# Substitutions in a nanobody against a VRR-NUC domain-containing protein

An aspartate projected from a helix of the target, a VRR-NUC domain-containing protein, placing a negative charge beside a patch of leucines and valines. A nanobody of 116 residues was modelled against this surface, and a script chose substitutions to try on the best design so far, called the working design. All structures and effects on binding were computed, and none was measured.

Target sequence: MSIFETVPAKPRKPCIPSEHEDQVALIQWFDMQYPSLRGRLAACPNGGQRNAVVAAKLKAEGVRAGYPDLNLLTPRHGFAGLFIELKRERGGALQSDQADWLDWLNEQGFMAVVCKGFEAAKEAITNYLATTENHRGEPK

Starting nanobody: QLQLVESGGGLVQAGGSMRLSCAASGTIRPYVIGWHRQAPGKQRELVAKIFGELTDYDDSVKGRFTISRDNTKNTVYLQMNSLKVEDTAVYYCAARRVWDEEPAYWGQGTQVTVSS

The predicted pose of the binder on its target:
Amino acid sequence: MSIFETVPAKPRKPCIPSEHEDQVALIQWFDMQYPSLRGRLAACPNGGQRNAVVAAKLKAEGVRAGYPDLNLLTPRHGFAGLFIELKRERGGALQSDQADWLDWLNEQGFMAVVCKGFEAAKEAITNYLATTENHRGEPK
Amino acid sequence: QLQLVESGGGLVQAGGSMRLSCAASGTIRPYVIGWHRQAPGKQRELVAKIFGELTDYDDSVKGRFTISRDNTKNTVYLQMNSLKVEDTAVYYCAARRVWDEEPAYWGQGTQVTVSS
């Protein structure tokens, strides 16, 4: 699979995990799979239901709408790091502020991608961390 | 809206070399840029693509074609060496976001003709 392809969702299983469930699984998988990078796949806590007072405080402190959910800031393939916007396997729509952040990050020299579900995100990270000599044919 | 303009095509003898250029109206950094070709009576096929420093090639052109980019000129190049008659086609430049499966922007194409 090419390391710069969008990773499409796999054929559907009957139960679709939430974004939260996918993110938890991904963090756990990453720390186990890459012990030398444990803790370096980091989340930005953009989500969560908050009352208007707390939301205003966080906004004033610099929390930015649309900032990607996850980052891995180890350079690979000429990119300064990887940013992932994680969406549910189905039903997750890319919002305009999310797309704007991803475009800006790509312009800055990061690899910024959208991953729909756990398997897509796992594959994106695996490909990002693989050497160029390890790349094989793409999913279709 | 990104506009793409190909140039550099023409007539070349088999075994020869040619370089195509794809000039963009704006920054190319966010895009996967691909060269596609369509030979007479054939479906259009991806030949090479580039994103950042990452490149990938169709098996039919590996070792003969090299894709490269110049971000300061917003231009992508396709260096074609050891050209074969079967490389004869209209060559198109295309751009897509990493998360899209299909290009959003296409050039108008440039003809490459390889004579025996």
């Amino acid at each position: 699979m090419s390391i710069f392809e969008t990773v499409p969702a796999k054929p559907r299983k009957p139960c679709i995990p939430s974004e939260h469930e996918d993110q938890v699984a991904l963090i756990q998988w990453f720390d186990m799979q890459y012990p030398s990078l444990r803790g370096r796949l980091a989340a930005c806590p953009n989500g969560g239901q908050r009352n208007a007072v707390v939301a205003a405080k966080l906004k004033a402190e610099g929390v930015r709408a649309g900032y990607p959910d996850l980052n891995l800031l180890t350079p690979r393939h000429g990119f300064a790091g990887l940013f992932i916007e994680l969406k549910r396997e189905r039903g997750g729509a890319l919002q305009s502020d999310q797309a704007d952040w991803l475009d800006w990050l790509n312009e800055q020299g990061f690899m910024a991608v959208v991953c729909k579900g756990f398997e897509a995100a796992k594959e994106a990270i695996t490909n990002y961390l693989a050497t160029t000599e390890n790349h094989r044919g793409e999913p279709k | 809206q990104l506009q793409l303009v190909e140039s550099g095509g023409g007539l070349v003898q088999a075994g020869g070399s040619m370089r195509l250029s794809c000039a963009a109206s704006g920054t190319i950094r966010p895009y996967v840029i691909g060269w596609h070709r369509q030979a007479p009576g054939k479906q259009r096929e991806l030949v090479a693509k580039i994103f950042g420093e990452l490149t990938d090639y169709d098996d039919s052109v590996k070792g003969r074609f090299t894709i490269s980019r110049d971000n300061t000129k917003n231009t992508v190049y396709l260096q074609m060496n050891s050209l074969k008659v079967e490389d004869t086609a209209v060559y198109y430049c295309a751009a897509r976001r990493v998360w899209d499966e299909e290009p959003a922007y296409w050039g108008q194409g440039t003809q490459v003709t390889v004579s025996s």

Residues are numbered sequentially along each chain, without an antibody numbering scheme. In the starting model, the binder's three recognition loops shared the site: CDR1 lay against target E107, CDR2 covered the target loop from H77 to F79, and CDR3 reached the aspartate, D103, and the nonpolar patch.

## Round 1: G52V and R97G

Binder G52 in CDR2 grazed target F79, while R97 in CDR3 lay against target D103 and formed a salt bridge with it. The predicted verdict on G52V with R97G was strongly unfavorable.

No reliable pose emerged, and the pair was discarded. Glycine could not supply the salt bridge, and valine may have crowded CDR2, but the two effects could not be separated.

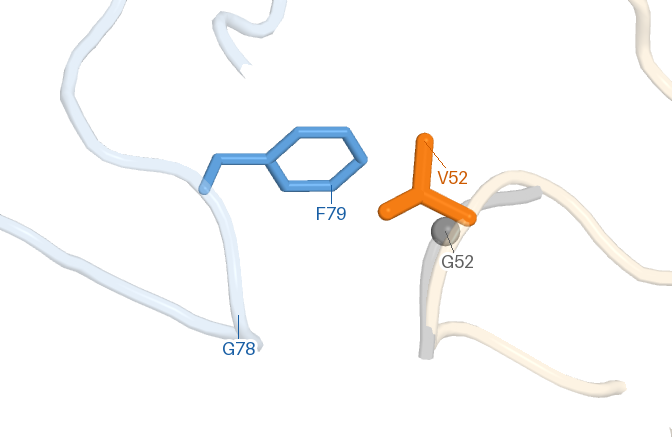
G52V near target G78 and F79, with the variant laid onto the earlier pose, the old side chain gray, the new one orange and target residues blue. The close-ups each come from a single predicted structure, whose polar contacts are dashed; the text counts only contacts that most of the models share.

## Round 2: R29I and R96G

Binder R29 in CDR1 rested on target E107 and hydrogen-bonded to its backbone, whereas R96 in CDR3 had no steady partner. Versus the working design, the variant with R29I and R96G was predicted to be the weaker binder.

It could not be placed with confidence and was dropped. The lost hydrogen-bond donor at position 29 was a plausible cause, although glycine might also have loosened CDR3.

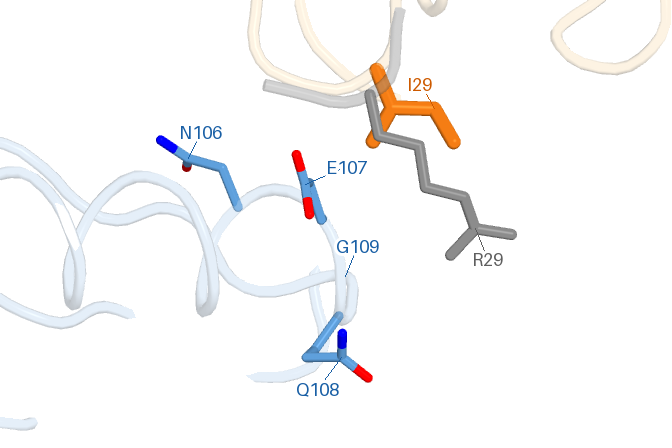
R29I beside target N106, E107, Q108 and G109.

## Round 3: R29I

R29I was next made alone, replacing the arginine that bonded to the backbone of target E107. After this substitution, the binder was expected to hold the target more loosely than the working design did.

The pose was again uncertain, and R29 stayed. R29I was thus enough to do harm without R96G, probably because isoleucine lacks both the reach and the hydrogen-bonding group of arginine.

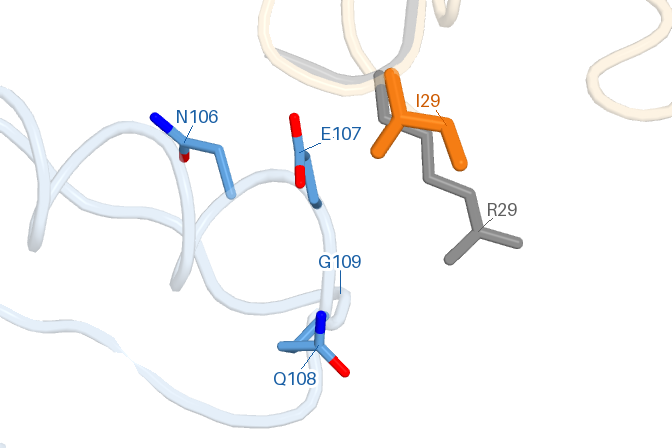
R29I alone, with target residues N106 to G109.

## Round 4: G52S and R97K

Serine replaced binder G52, which lightly touched target F79, and lysine replaced R97, the partner of target D103. Together, G52S and R97K impaired predicted binding.

The variant had no dependable pose and was set aside. Lysine kept the charge but may not have matched the geometry of arginine's flat guanidinium group. Alternatively, position 52 may have needed the backbone freedom of glycine.

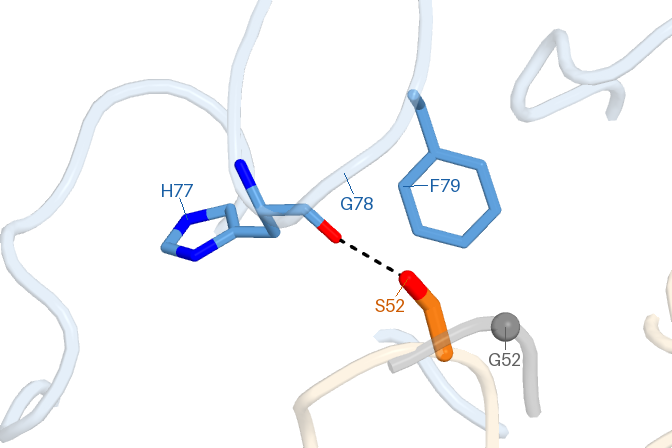
G52S beside target H77, G78 and F79.

## Round 5: T27K and D56V

Binder T27 in CDR1 leaned on target E107, and D56 in CDR2 had no consistent contact. For T27K with D56V, the computed verdict was roughly neutral.

K27 lost touch with the target, while V56 settled against target I3 and F4. A new nonpolar contact may have offset the loss, or neither may have mattered much. The working design was unchanged.

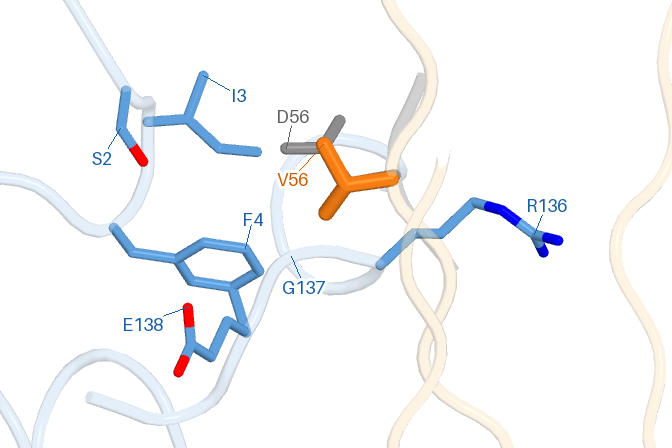
D56V with target S2 to F4 and R136 to E138.

## Round 6: L54A

Binder L54 in CDR2 nestled against target H77 and F79. Compared with the working design, the L54A variant was modelled as the weaker binder.

No convincing pose was found, and leucine was retained. The methyl group of alanine was probably too short to cover the target's aromatic rings.

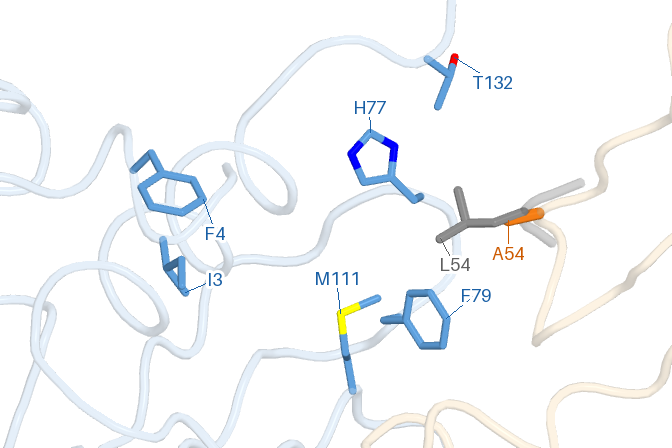
L54A with nearby target residues, including H77, F79 and M111.

## Round 7: P30F and V32D

In CDR1, binder P30 sat against target E107, while V32 made no lasting contact. After P30F and V32D, the binder's predicted hold was far looser than that of the working design.

The pose was unresolved and the pair was rejected. Phenylalanine may have been too bulky beside the target helix, or aspartate may have put a charge where the nanobody needed nonpolar packing of its own.

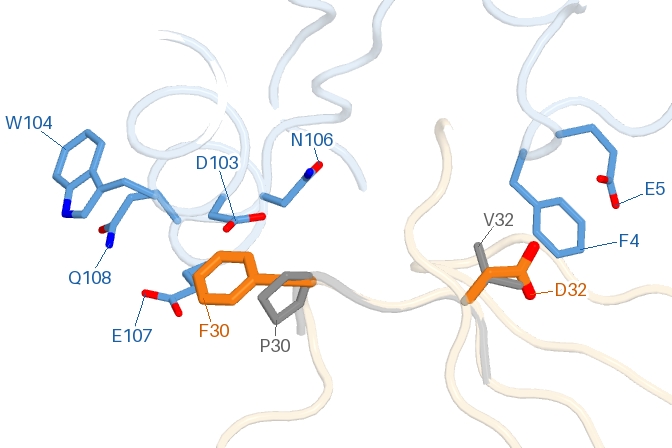
P30F and V32D laid onto the earlier pose, near target D103, W104, N106 and E107.

## Round 8: T27N and K49F

Binder T27 rested on target E107, and K49 in CDR2 formed a salt bridge with target E138. T27N with K49F made little difference to predicted binding.

The pose shifted, N27 only brushed E107, and F49 found no steady partner. The K49 salt bridge therefore seemed dispensable in this setting, although neither substitution was kept.

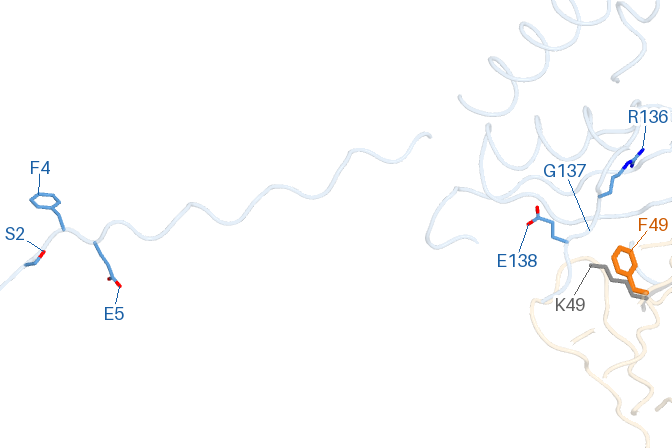
K49F with target S2, F4, E5 and R136 to E138.

## Round 9: I33M and V98P

Binder I33 in CDR1 had no regular target contact, whereas V98 in CDR3 lay against target V113. For I33M with V98P, the predicted verdict was favorable, and both entered the working design.

M33 still had no steady contact, and P98 lightly touched target N106, A112 and V113. These contacts did not explain the gain. Proline may have stiffened CDR3 in a suitable shape, or methionine may have improved the binder's internal packing.

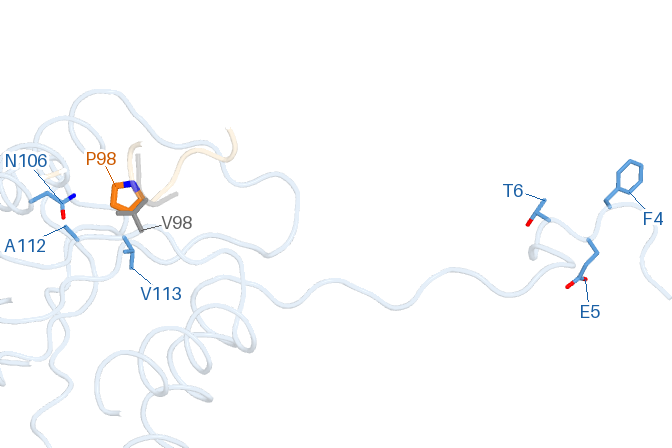
V98P with nearby target residues, including N106, A112 and V113.

## Round 10: P30G and T55I

Binder P30 now lay against target N106 and E107, while T55 in CDR2 lacked a stable partner. Versus the working design, the variant with P30G and T55I was computed to be the stronger binder, and both substitutions were carried forward.

G30 only skimmed N106 and E107, and I55 grazed target H135. Elsewhere, binder P98 settled onto target N106 and binder W99 onto target V113. Removing the proline ring may have let CDR3 seat more closely, but the contribution of T55I was not isolated.

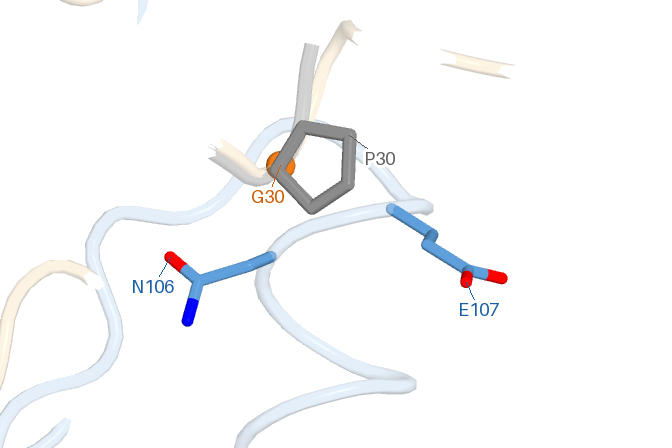
P30G beside target N106 and E107.

## Round 11: G52V and R96Y

Binder G52 lightly touched target H77 and F79, and R96 by now formed a salt bridge with target E138. After G52V and R96Y, the binder was predicted to hold on much more loosely, so neither was adopted.

V52 pressed on F79, Y96 had no steady contact, and the pose moved. Binder G30 and Y31 gained hydrogen bonds to target N106 and D103, respectively, and binder P98 met target V113. However, binder E53 lost its backbone hydrogen bond with target H77 and its packing against H77 and G78. The new contacts apparently could not repay the loss of this grip and the salt bridge.

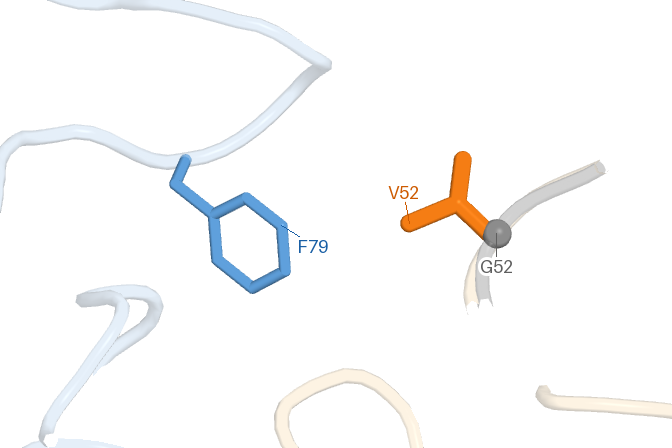
G52V near target F79, with the old binder laid onto the new pose.

## Round 12: E53M and L54T

In CDR2, binder E53 lay against target H77 and G78, bonding backbone to backbone with H77, which L54 also contacted. E53M with L54T severely impaired modelled binding.

No trustworthy pose remained, and the pair was dropped. Threonine, like alanine earlier, may have been too small at position 54. Methionine could in principle keep a backbone bond, so its share of the loss was unclear.

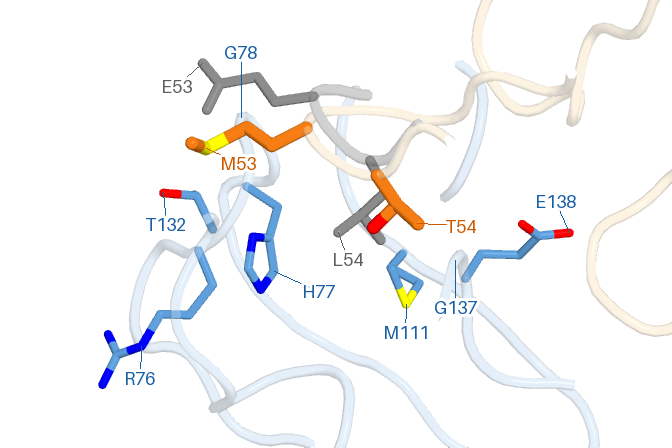
E53M and L54T laid onto the earlier pose, near target R76, H77 and G78.

## Round 13: E53L and W99M

Binder E53 held the target loop at H77 and G78, while W99 in CDR3 spread across target L94, L102, D103, V113 and V114. The computed verdict on E53L with W99M was strongly unfavorable.

The variant could not be positioned reliably and was discarded. Flexible methionine may have been a poor replacement for a broad ring, and leucine may have disturbed CDR2.

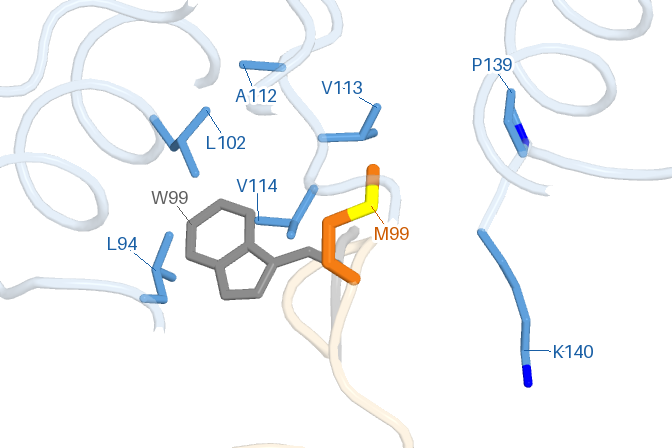
W99M laid onto the earlier pose, near target L94, L102, V113 and V114.

## Round 14: W99Y

W99Y alone changed the binder ring that covered target L94, L102, D103, V113 and V114. Against the working design, this variant was predicted to be the stronger binder, and the substitution was kept.

Y99 preserved those contacts and added a hydrogen bond to D103, while binder R29 regained its bond to the backbone of target E107. Tyrosine probably suited this mixed surface by offering a ring to the nonpolar patch and a hydroxyl to the carboxylate at its edge.

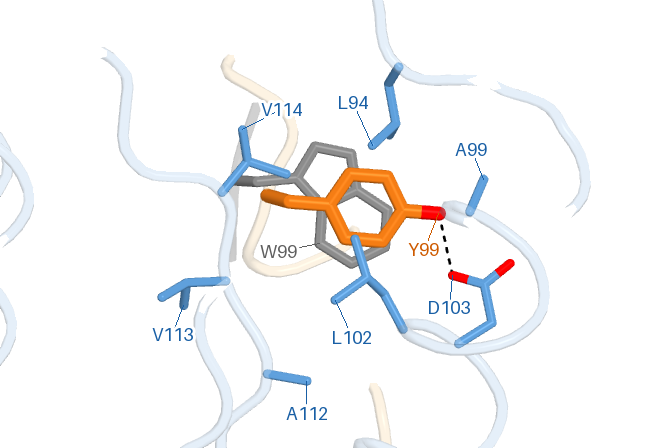
W99Y among target residues including L94, L102, D103, V113 and V114.

## Round 15: R97L

Binder R97 still formed its salt bridge with target D103. After R97L, the binder's expected hold was looser than that of the working design.

The pose shifted and L97 scarcely reached D103, so arginine was retained. This single substitution suggested that the charge pairing was valuable, although the earlier variant containing lysine left open whether charge alone sufficed.

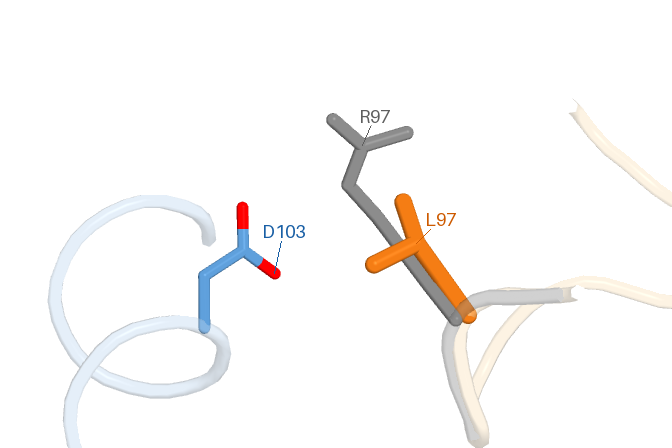
R97L beside target D103.

## Round 16: F51Q

Binder F51 in CDR2 rested against target F79 and M111. F51Q was predicted to impair binding and was not kept.

Q51 still met F79 but lost M111. A polar amide was probably a poorer match than a phenyl ring for these aromatic and sulfur-containing side chains.

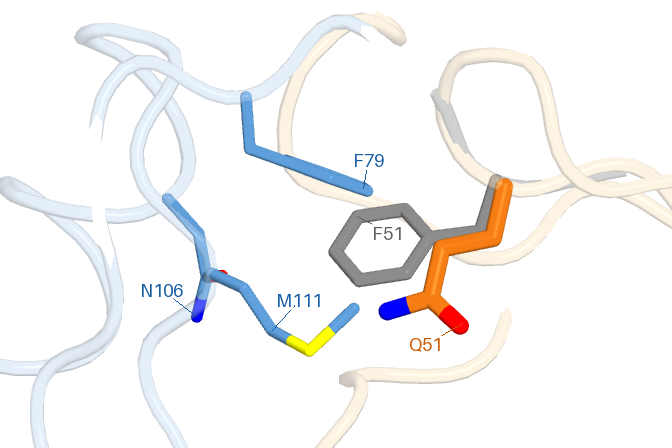
F51Q with target F79, N106 and M111.

## Round 17: R96W and P98L

In CDR3, binder R96 now only grazed target K140, and P98 sat on target N106. For R96W with P98L, the modelled verdict was heavily unfavorable, and the working design stood.

W96 found no steady partner, and L98 merely brushed target N106, M111, A112 and V113. As the pose moved, binder E53 lost its hydrogen bonds to the backbone of target H77 and G78. Added bulk in CDR3 may thus have displaced CDR2.

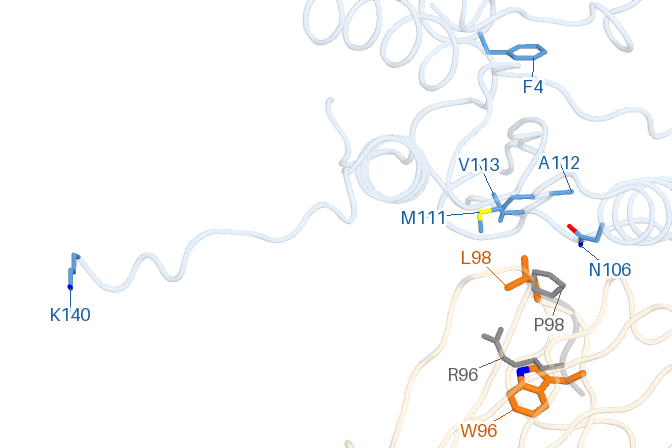
P98L and R96W with target F4, N106, M111 to V113 and K140.

## Round 18: D56S and P98L

Binder D56 lay against target G137, and P98 against target N106. Versus the working design, the variant with D56S and P98L was predicted to be the weaker binder and was rejected.

In a shifted pose, S56 hardly touched G137, L98 met target V113, and binder L54 gained target F79. Binder R29 and E53 lost their bonds to the backbone of target E107 and G78, respectively, and binder Y99 lost V113. Both variants with P98L moved and fared worse, suggesting that proline helped set the loop's shape, although P98L was never tested alone.

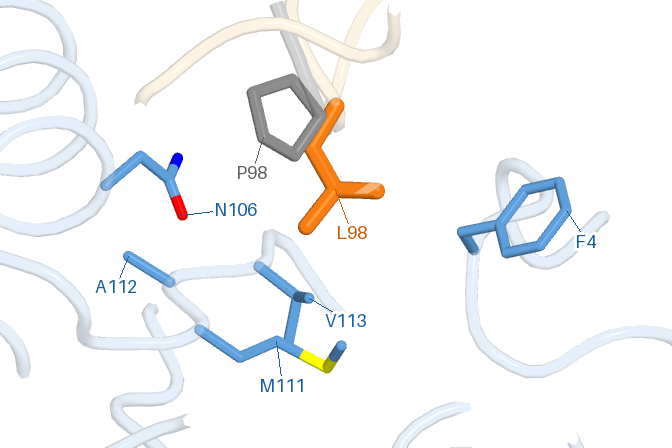
P98L with target F4, N106, M111, A112 and V113.

## The design with P30G, I33M, T55I, V98P and W99Y

The best design was the one reached in round 14. It had a confidently modelled interface and was predicted to bind far better than the starting nanobody.

Final sequence: QLQLVESGGGLVQAGGSMRLSCAASGTIRGYVMGWHRQAPGKQRELVAKIFGELIDYDDSVKGRFTISRDNTKNTVYLQMNSLKVEDTAVYYCAARRPYDEEPAYWGQGTQVTVSS

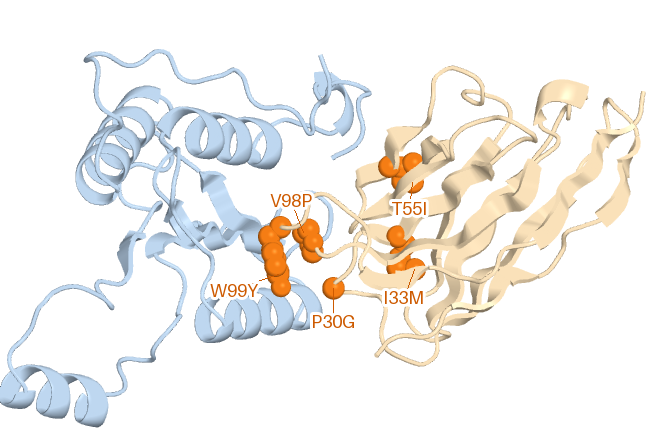
The whole final complex, with the target pale blue, the binder pale orange and side chains that differ from the start as orange spheres.

## What this target wants from a binder

In CDR3, the predictions favored two binder residues converging on target D103: arginine at 97 for the salt bridge, and tyrosine at 99 for a hydrogen bond combined with packing on target L94, L102, V113 and V114. Proline at 98, against target N106, was also favored, though only in paired substitutions.

In CDR2, they favored sizeable nonpolar side chains, with phenylalanine at 51 against target F79 and M111 and leucine at 54 against target H77. Binder G52 and E53, the latter bonded to the target loop's backbone, seemed worth preserving, but neither was changed alone. In CDR1, arginine at 29 was preferred, probably for its reach to the backbone of target E107, and glycine at 30 did well together with isoleucine at 55. Binder positions 27 and 49 tolerated the pairs tried.

The predictions argued against aliphatic replacements for the arginines at 29 and 97, a polar residue at 51, and a small one at 54. Less directly, they disfavored added bulk at 52 or 98, where fresh contacts came with a shifted pose and the loss of hydrogen bonds to the target's backbone.